Biochemist: A lone arginine stands beside a tyrosine on one helix of this site. The target is a bacterial CoA-binding domain-containing protein, and we start from an 82-residue minibinder.

Target: MSQERVVIIGASDNPERYSHRALLLLRKHGHEVVPVHPKLAEIEGVPVVTDAGLVTGPVDTVTMYVGAAISSGLQEKIIAMKPKRVIFNPGAENAILEDALQKAGIACEEACTLVLLNTGQF

Starting binder: SRRIRRRLRRFVERKIDKILNKLDKRFGRMSRRKRRRIKRRLMDYFEDQYEEALRAYRRGDKAIERFLEMLFYYGKYLLKRQ

Here is the predicted structure of the unmutated complex.
């Protein structure tokens, strides 16, 4: 399996949150993880980027863990990352954003990142 | 134990049937063949993740509900993929 560089929008330092578990499982599978959160400095020893617009370098996957109210403001920043795909996790669905990303040539999936990793479909 | 595993499998299977019914209501009735395939994939996921499911089941209703939520979203993913 080839290593991806994965951006987590809505990363968390709370071990009960799905985005925290996704960070750990992505790393266990050998992926590079770029967690994004406006107020955290680090999660499990990984430096946090405080704004999606500050993410630099190639991005294979953006995995969304924020709701539509927050993600509606991120459209241009996500397009600028030029990810190969964006995954909208449960509760993160945003049909308007998905349509805009698809029109920009970015693949979109509604799926649970943990399940994709656990089933070998990531 | 084998008795706990059998009880948990039956519990999860009943919940998966309910998940499939919810998907039918929300996205339109799926064919018998597609329903069987998705049910099989959801049961396979449960078996693969048995230890997590067992820990959640023992911890109580909220923990097992989170596991079942993951099954629901996997079922939705499988339905929409095709």
């Amino acid at each position: 399996m080839s290593q991806e560089r994965v951006v987590i929008i809505g990363a968390s330092d709370n071990p009960e949150r799905y985005s925290h578990r996704a960070l750990l499982l992505l790393r266990k599978h050998g992926h590079e993880v770029v967690p994004v959160h406006p107020k955290l400095a680090e999660i499990e020893g990984v430096p946090v980027v405080t704004d999606a617009g500050l993410v630099t370098g190639p991005v294979d996957t953006v995995t969304m863990y924020v709701g539509a109210a927050i993600s509606s403001g991120l459209q241009e920043k996500i397009i600028a990352m030029k990810p190969k795909r964006v995954i909208f996790n449960p509760g993160a669905e945003n049909a308007i954003l998905e349509d805009a990303l698809q029109k920009a040539g970015i693949a979109c999936e509604e799926a649970c990142t943990l399940v994709l990793l656990n089933t070998g479909q990531f | 134990s084998r008795r706990i595993r059998r009880r948990l499998r039956r519990f999860v299977e009943r919940k998966i049937d309910k998940i499939l019914n919810k998907l039918d209501k929300r996205f339109g009735r799926m064919s018998r063949r597609k329903r069987r395939r998705i049910k099989r994939r959801l049961m396979d996921y449960f078996e693969d993740q048995y230890e997590e499911a067992l820990r959640a089941y023992r911890r109580g209703d909220k923990a097992i509900e989170r596991f079942l939520e993951m099954l629901f979203y996997y079922g939705k993913y499988l339905l929409k993929r095709q």

How do they meet?

Structural biologist: All structures and binding outcomes here are computed, not measured. The binder's second and third helices cover that pair, the target's Tyr18 and Arg21, along with the Pro90 loop, Glu110 on a strand, and a helical patch around Val115.

Biochemist: What do Glu69Lys and Tyr74Met, in the binder's third helix, do to the starting design?

Structural biologist: The modelled interaction gets weaker. Lys69 reaches the target's Pro90 and Glu93, where glutamate had no steady partner. Met74 keeps tyrosine's packing on Val115 and Thr119 but loses its hydrogen bond to Gln121. The binder shifts, breaking its Lys76 salt bridge to Glu110. Either change could be responsible.

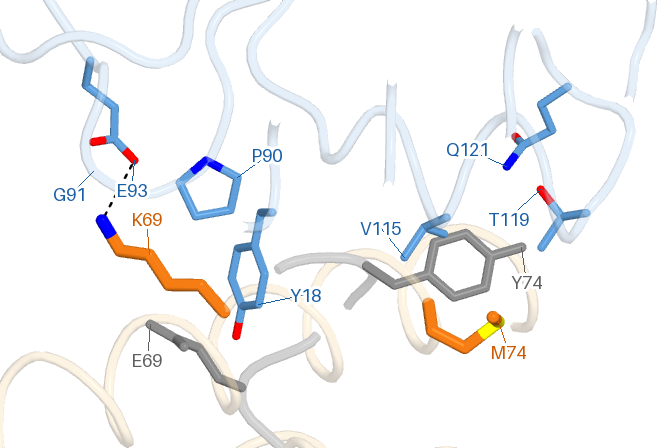
Tyr74Met and Glu69Lys near Pro90, Glu93, Val115 and Thr119, with old side chains gray, new ones orange and target residues blue. Dashes in these pictures mark polar contacts in a single prediction; the discussion ignores those that don't recur across predictions.

Biochemist: And Arg59Ala in the second helix, with Tyr73Arg in the third?

Structural biologist: They are predicted to be severely damaging. Arg59 only grazes the target's Glu16 in the baseline, while Tyr73 rests on Pro90. Aromatic rings suit proline, so losing that ring may be the cost, but no reliable pose emerges and the changes can't be separated.

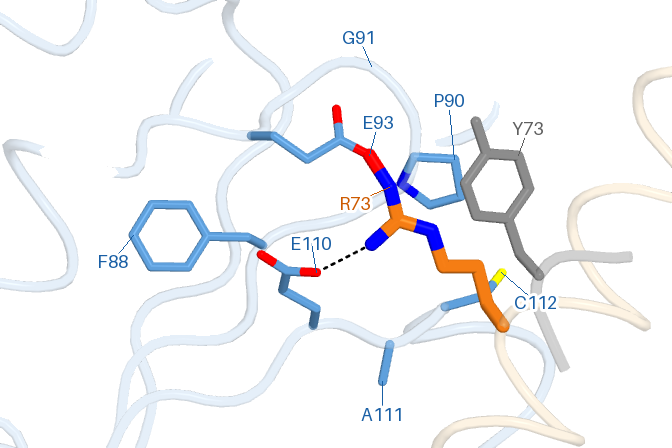
Tyr73Arg with the target's Pro90, Glu93 and Glu110.

Biochemist: How about Tyr74Leu with Lys80Arg, further along the third helix?

Structural biologist: The calculation disfavors them, and the binder's placement is uncertain. Lys80 has only a marginal contact with the target's Glu110. Leucine may cover Val115 and Thr119 less well than tyrosine's broad ring, though this trial doesn't isolate that.

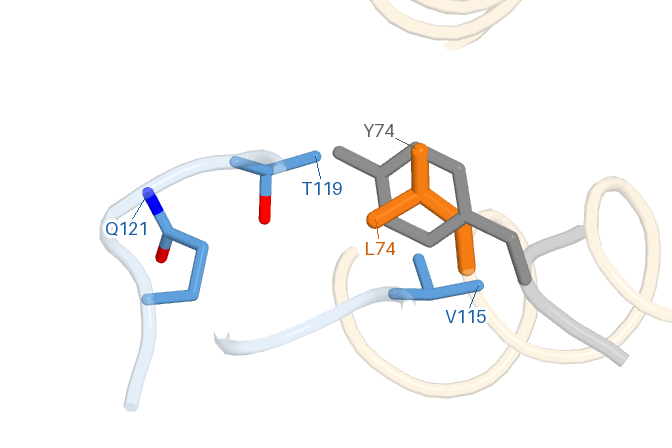
Tyr74Leu with the target's Val115, Thr119 and Gln121.

Biochemist: What happens with Glu52Phe, in the second helix, and Lys76Tyr?

Structural biologist: That design is predicted to bind far worse, with no dependable pose. The baseline pairs Glu52 with the target's Arg21 and Lys76 with its Glu110. Uncharged rings cannot make those salt bridges, which plausibly explains the drop.

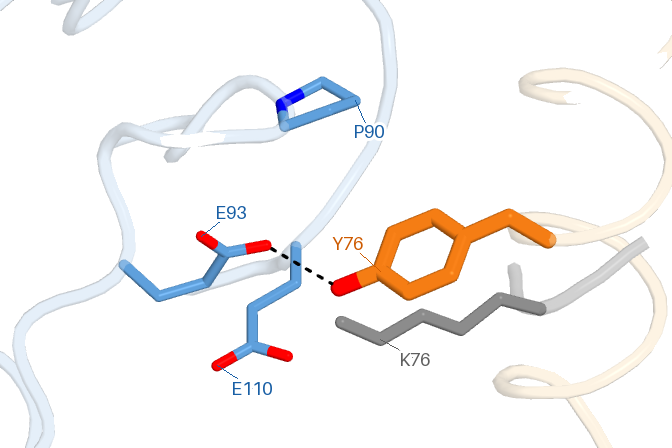
Lys76Tyr with the target's Pro90, Glu93 and Glu110.

Biochemist: And Tyr77Leu alone, in the third helix?

Structural biologist: It is predicted to stabilize the complex, and it becomes the baseline. Both side chains lie against the target's Leu116, but the smaller leucine may let the helix settle better. The binder's Arg59 now packs against Glu16 and its Phe67 gains a backbone hydrogen bond with Tyr18, while Tyr74 gives up its bond to Gln121.

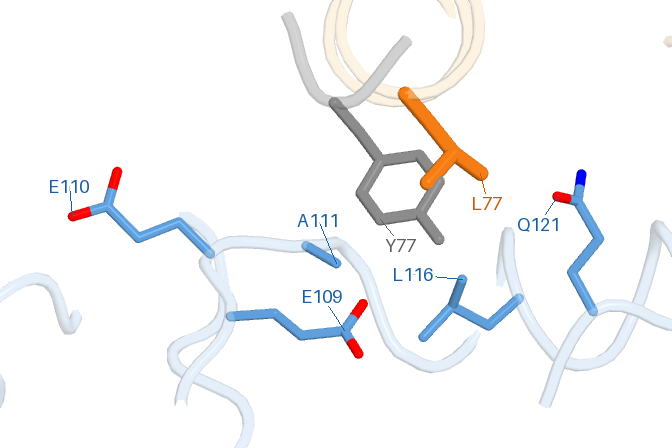
Tyr77Leu with the target's Ala111, Leu116 and Gln121.

Biochemist: What does Glu52Arg do to this baseline?

Structural biologist: The modelled interaction gets much weaker. Glutamate pairs with the target's Arg21, whereas arginine finds no lasting partner, and the binder's Arg59 loses Glu16. Since this is a single change, it suggests that position 52 needs a negative charge opposite Arg21.

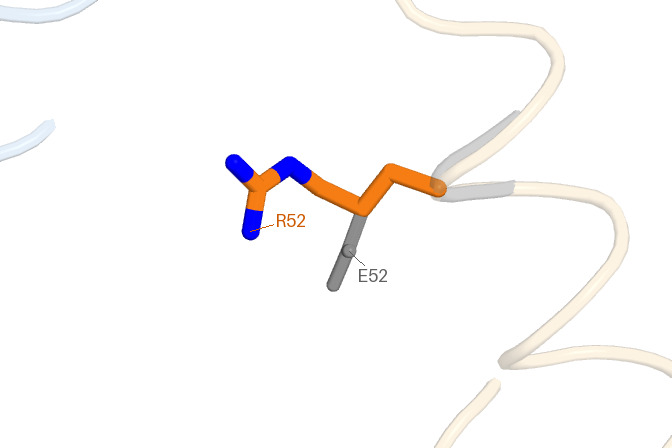
Glu52Arg with the old binder superimposed on the new pose and no target residue near enough to be drawn.

Biochemist: And Glu69Gln?

Structural biologist: It is predicted to be tolerated, with essentially no difference, so the baseline stays. Glu69 now lies against the target's Pro90, and the similarly shaped glutamine does too. Charge seems to matter little for that contact.

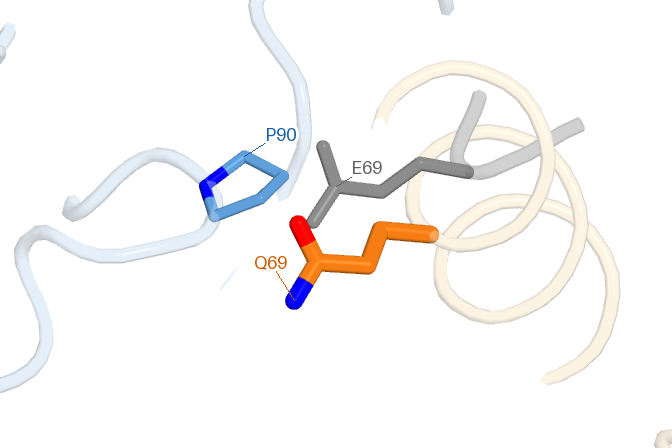
Glu69Gln with the target's Pro90.

Biochemist: What about Phe67Ile, also in the third helix?

Structural biologist: The calculation is about indifferent, and Phe67 stays. The backbone hydrogen bond to the target's Tyr18 disappears, as does the binder's Arg59 pairing with Glu16, and its Arg66 nears the like-charged Arg21. A new bond from Glu69 to Tyr18 may partly compensate.

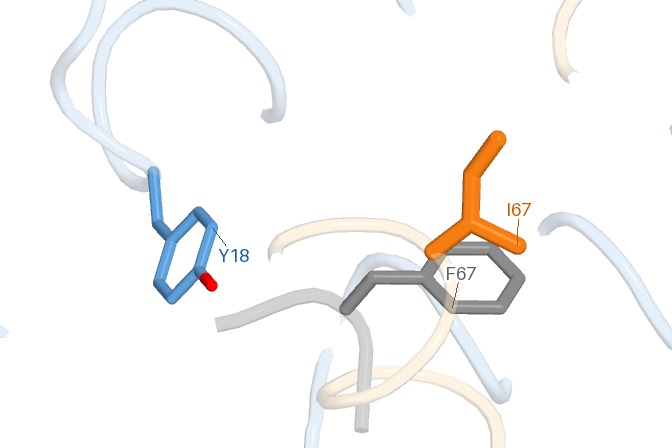
Phe67Ile with the target's Tyr18.

Biochemist: How does Leu77Ile compare?

Structural biologist: It is predicted to bind worse. Isoleucine keeps the target's Leu116 and also touches Ala111, while the binder's Arg59 stops packing on Glu16. Those contacts don't clearly explain it. Branching next to the backbone may suit this helical position less well.

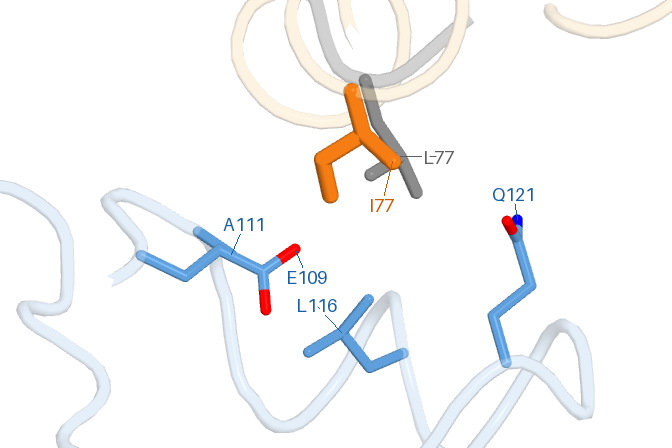
Leu77Ile with the target's Ala111, Leu116 and Gln121.

Biochemist: And Tyr45Arg, in the second helix, with Glu69Asp?

Structural biologist: They are predicted to destabilize the complex greatly, leaving no trustworthy pose. Tyr45 lies over the target's Asn118 and Thr119 and hydrogen bonds to the asparagine, a dual role that flexible arginine may fill poorly. The shorter Asp69 could also lose Pro90, so the cause is unresolved.

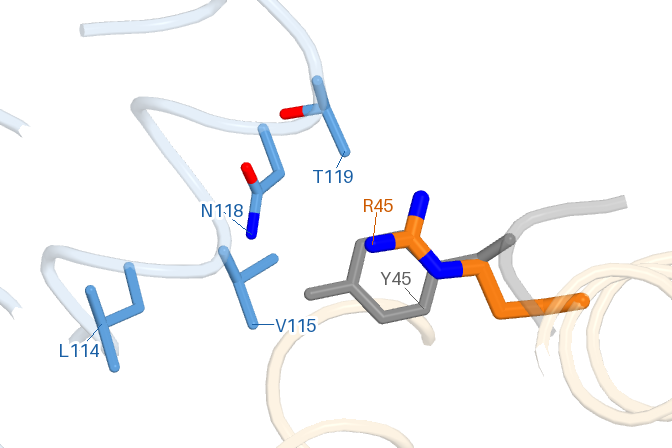
Tyr45Arg with the target's Val115, Asn118 and Thr119.

Biochemist: What does Phe67Lys do?

Structural biologist: It is disfavored by the calculation. Like isoleucine, lysine loses the bond to the target's Tyr18 and leaves the binder's Arg66 near Arg21. Here, though, the binder shifts and its Glu52 loses the salt bridge to Arg21. A hydrophobic residue at 67 may help hold the binder in position.

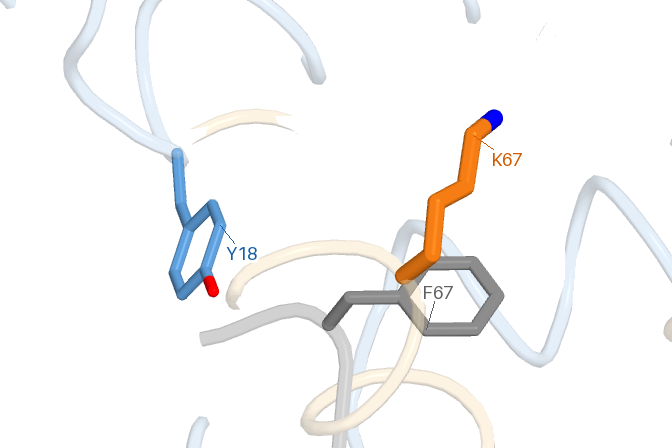
Phe67Lys with the target's Tyr18.

Biochemist: And Met70Glu with Lys76Arg, both in the third helix?

Structural biologist: The modelled interaction gets stronger, and both enter the baseline. Methionine nestles among the target's Tyr18, Cys112, Leu114 and Val115, and glutamate trades that packing for a salt bridge to Arg21. Arg76 drops lysine's bridge to Glu110 and merely brushes Pro90 and Glu93. The new pairing with Arg21 is the likelier benefit, but the changes arrive together.

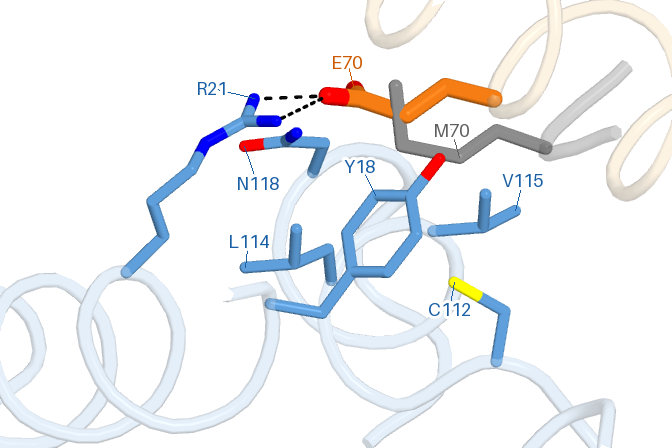
Met70Glu with the target's Tyr18, Arg21, Cys112, Leu114 and Val115.

Biochemist: From there, what about Arg76Leu and Leu77Phe?

Structural biologist: That combination is predicted to bind much worse. Leu76 has no steady contact and removes a positive charge near the target's Glu93 and Glu110. Phe77 keeps Leu116 and extends to Gln121, while the binder's Lys80 loses a hydrogen bond to the Glu110 backbone. Lost charge or added bulk could be the cause.

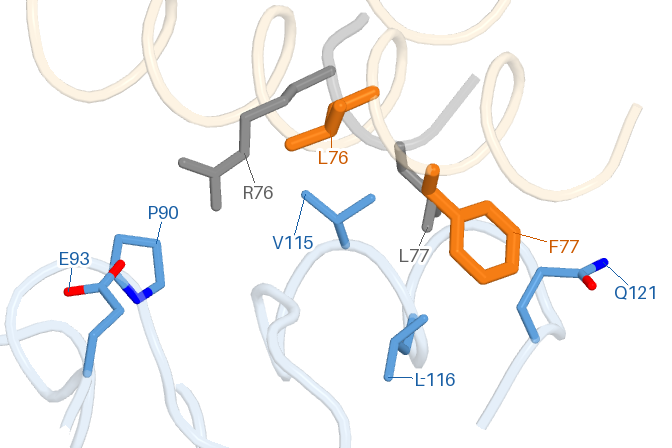
Leu77Phe and Arg76Leu with the target's Pro90, Glu93, Leu116 and Gln121.

Biochemist: And Leu77Phe with Arg81Leu, near the end of the third helix?

Structural biologist: The calculation strongly disfavors them. Phe77 trades the target's Leu116 for Gln121, Leu81 cannot make arginine's hydrogen bond to Gln121, and the binder's Lys80 again loses its bond. Together with the gain from Tyr77Leu, this suggests a ring fits poorly at 77, although phenylalanine never appears there alone.

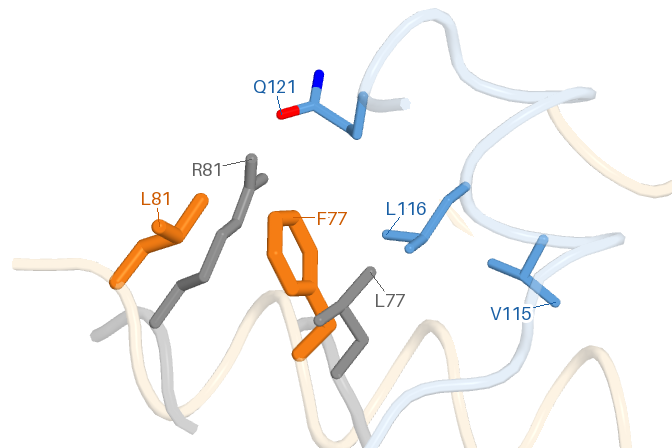
Leu77Phe and Arg81Leu with the target's Val115, Leu116 and Gln121.

Biochemist: How do Glu69Trp and Tyr74Ile fare?

Structural biologist: They are predicted to be very damaging, and the pose is unreliable. The baseline's Glu69 hydrogen bonds to the target's Tyr18, and Tyr74 covers Val115 and Thr119. Tryptophan may be too bulky, or isoleucine too small. Every replacement of Tyr74 so far accompanies a predicted loss, but always alongside another change.

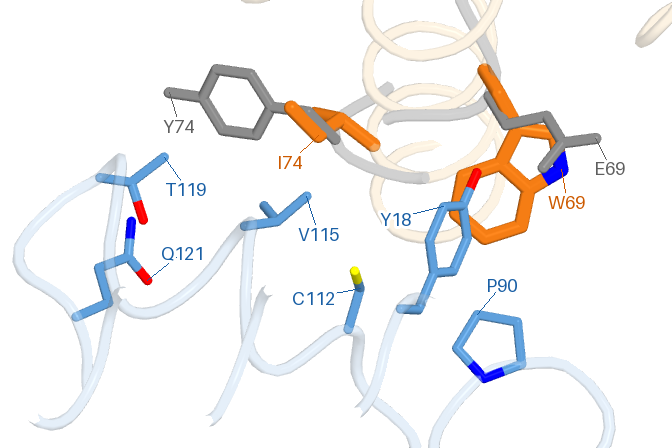
Tyr74Ile and Glu69Trp with the target's Tyr18, Pro90, Val115 and Thr119.

Biochemist: And Glu69Thr with Arg81Gln?

Structural biologist: They are predicted to be advantageous, and both join the baseline. Thr69 exchanges the bond to the target's Tyr18 for packing on Pro90, and Gln81 preserves the bond to Gln121. The binder's Tyr73 gains Ala111 and a hydrogen bond to Glu93, and its Tyr45 reaches Val115, though Lys80 loses its bond. Smaller side chains may let those tyrosines sit closer, but neither change can be credited alone.

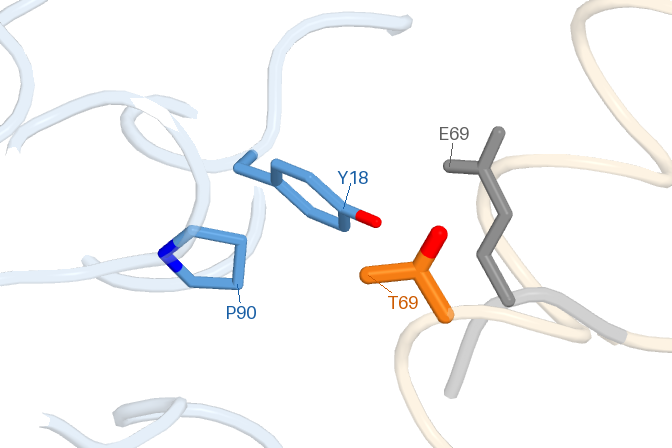
Glu69Thr with the target's Tyr18 and Pro90.

Biochemist: What does Glu70Lys do?

Structural biologist: The modelled interaction becomes far weaker. Lysine packs against the target's Tyr18, Cys112, Leu114 and Val115, as methionine once did, but replaces the salt bridge with a positive charge near Arg21. The binder's Tyr45 and Gln49 also stop packing on Asn118. Charge appears to outweigh packing here.

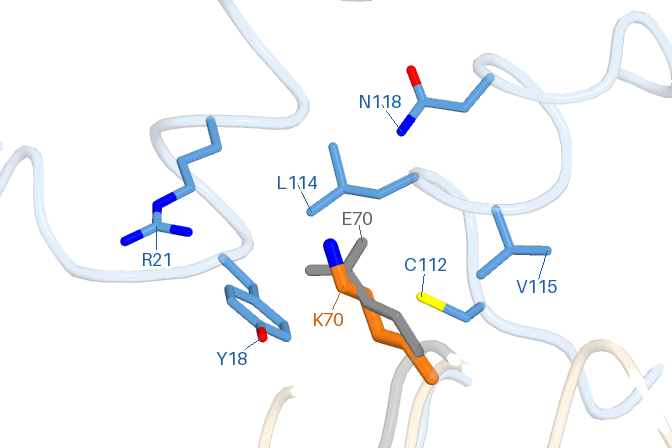
Glu70Lys with the target's Tyr18, Arg21, Cys112, Leu114 and Val115.

Biochemist: Which design is best overall?

Structural biologist: The one carrying Glu69Thr, Met70Glu, Lys76Arg, Tyr77Leu and Arg81Gln. It is predicted to bind far better than the start, with a confidently modelled interface.

Final binder: SRRIRRRLRRFVERKIDKILNKLDKRFGRMSRRKRRRIKRRLMDYFEDQYEEALRAYRRGDKAIERFLTELFYYGRLLLKQQ

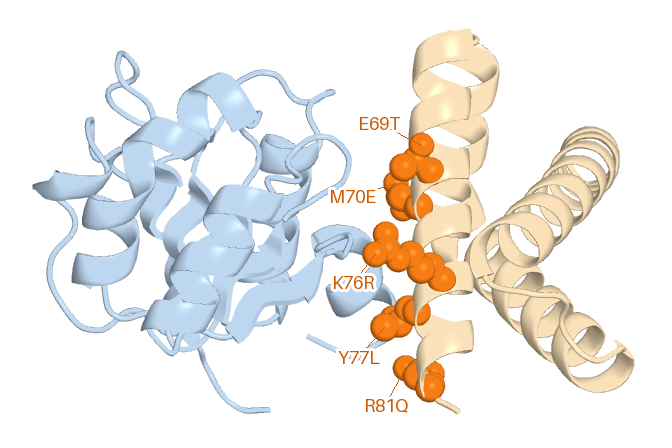
The final complex, with the target pale blue, the binder pale orange and side chains that differ from the start as orange spheres.

Biochemist: So what does this target want from a binder?

Structural biologist: The predictions most clearly favor glutamates at binder positions 52 and 70, both paired with the target's Arg21. Tyrosines supply broad packing, with Tyr45 and Tyr74 on Val115 and Thr119, and Tyr73 on Pro90, though none is tested alone. Leucine is preferred at 77, near Leu116 and Gln121.

Around that core, the best model has the binder's Arg59 paired with Glu16, Arg76 with Glu110, and Arg66 against Tyr18. Compact Thr69 sits on Pro90, while Gln49 and Gln81 hydrogen bond to Asn118 and Gln121.

The calculations argue against positive charge at 52, 67 or 70 and against isoleucine or tyrosine at 77. More tentatively, they disfavor phenylalanine at 77, replacing the tyrosines at 45, 73 and 74, and removing the charge at 76 or the polar group at 81.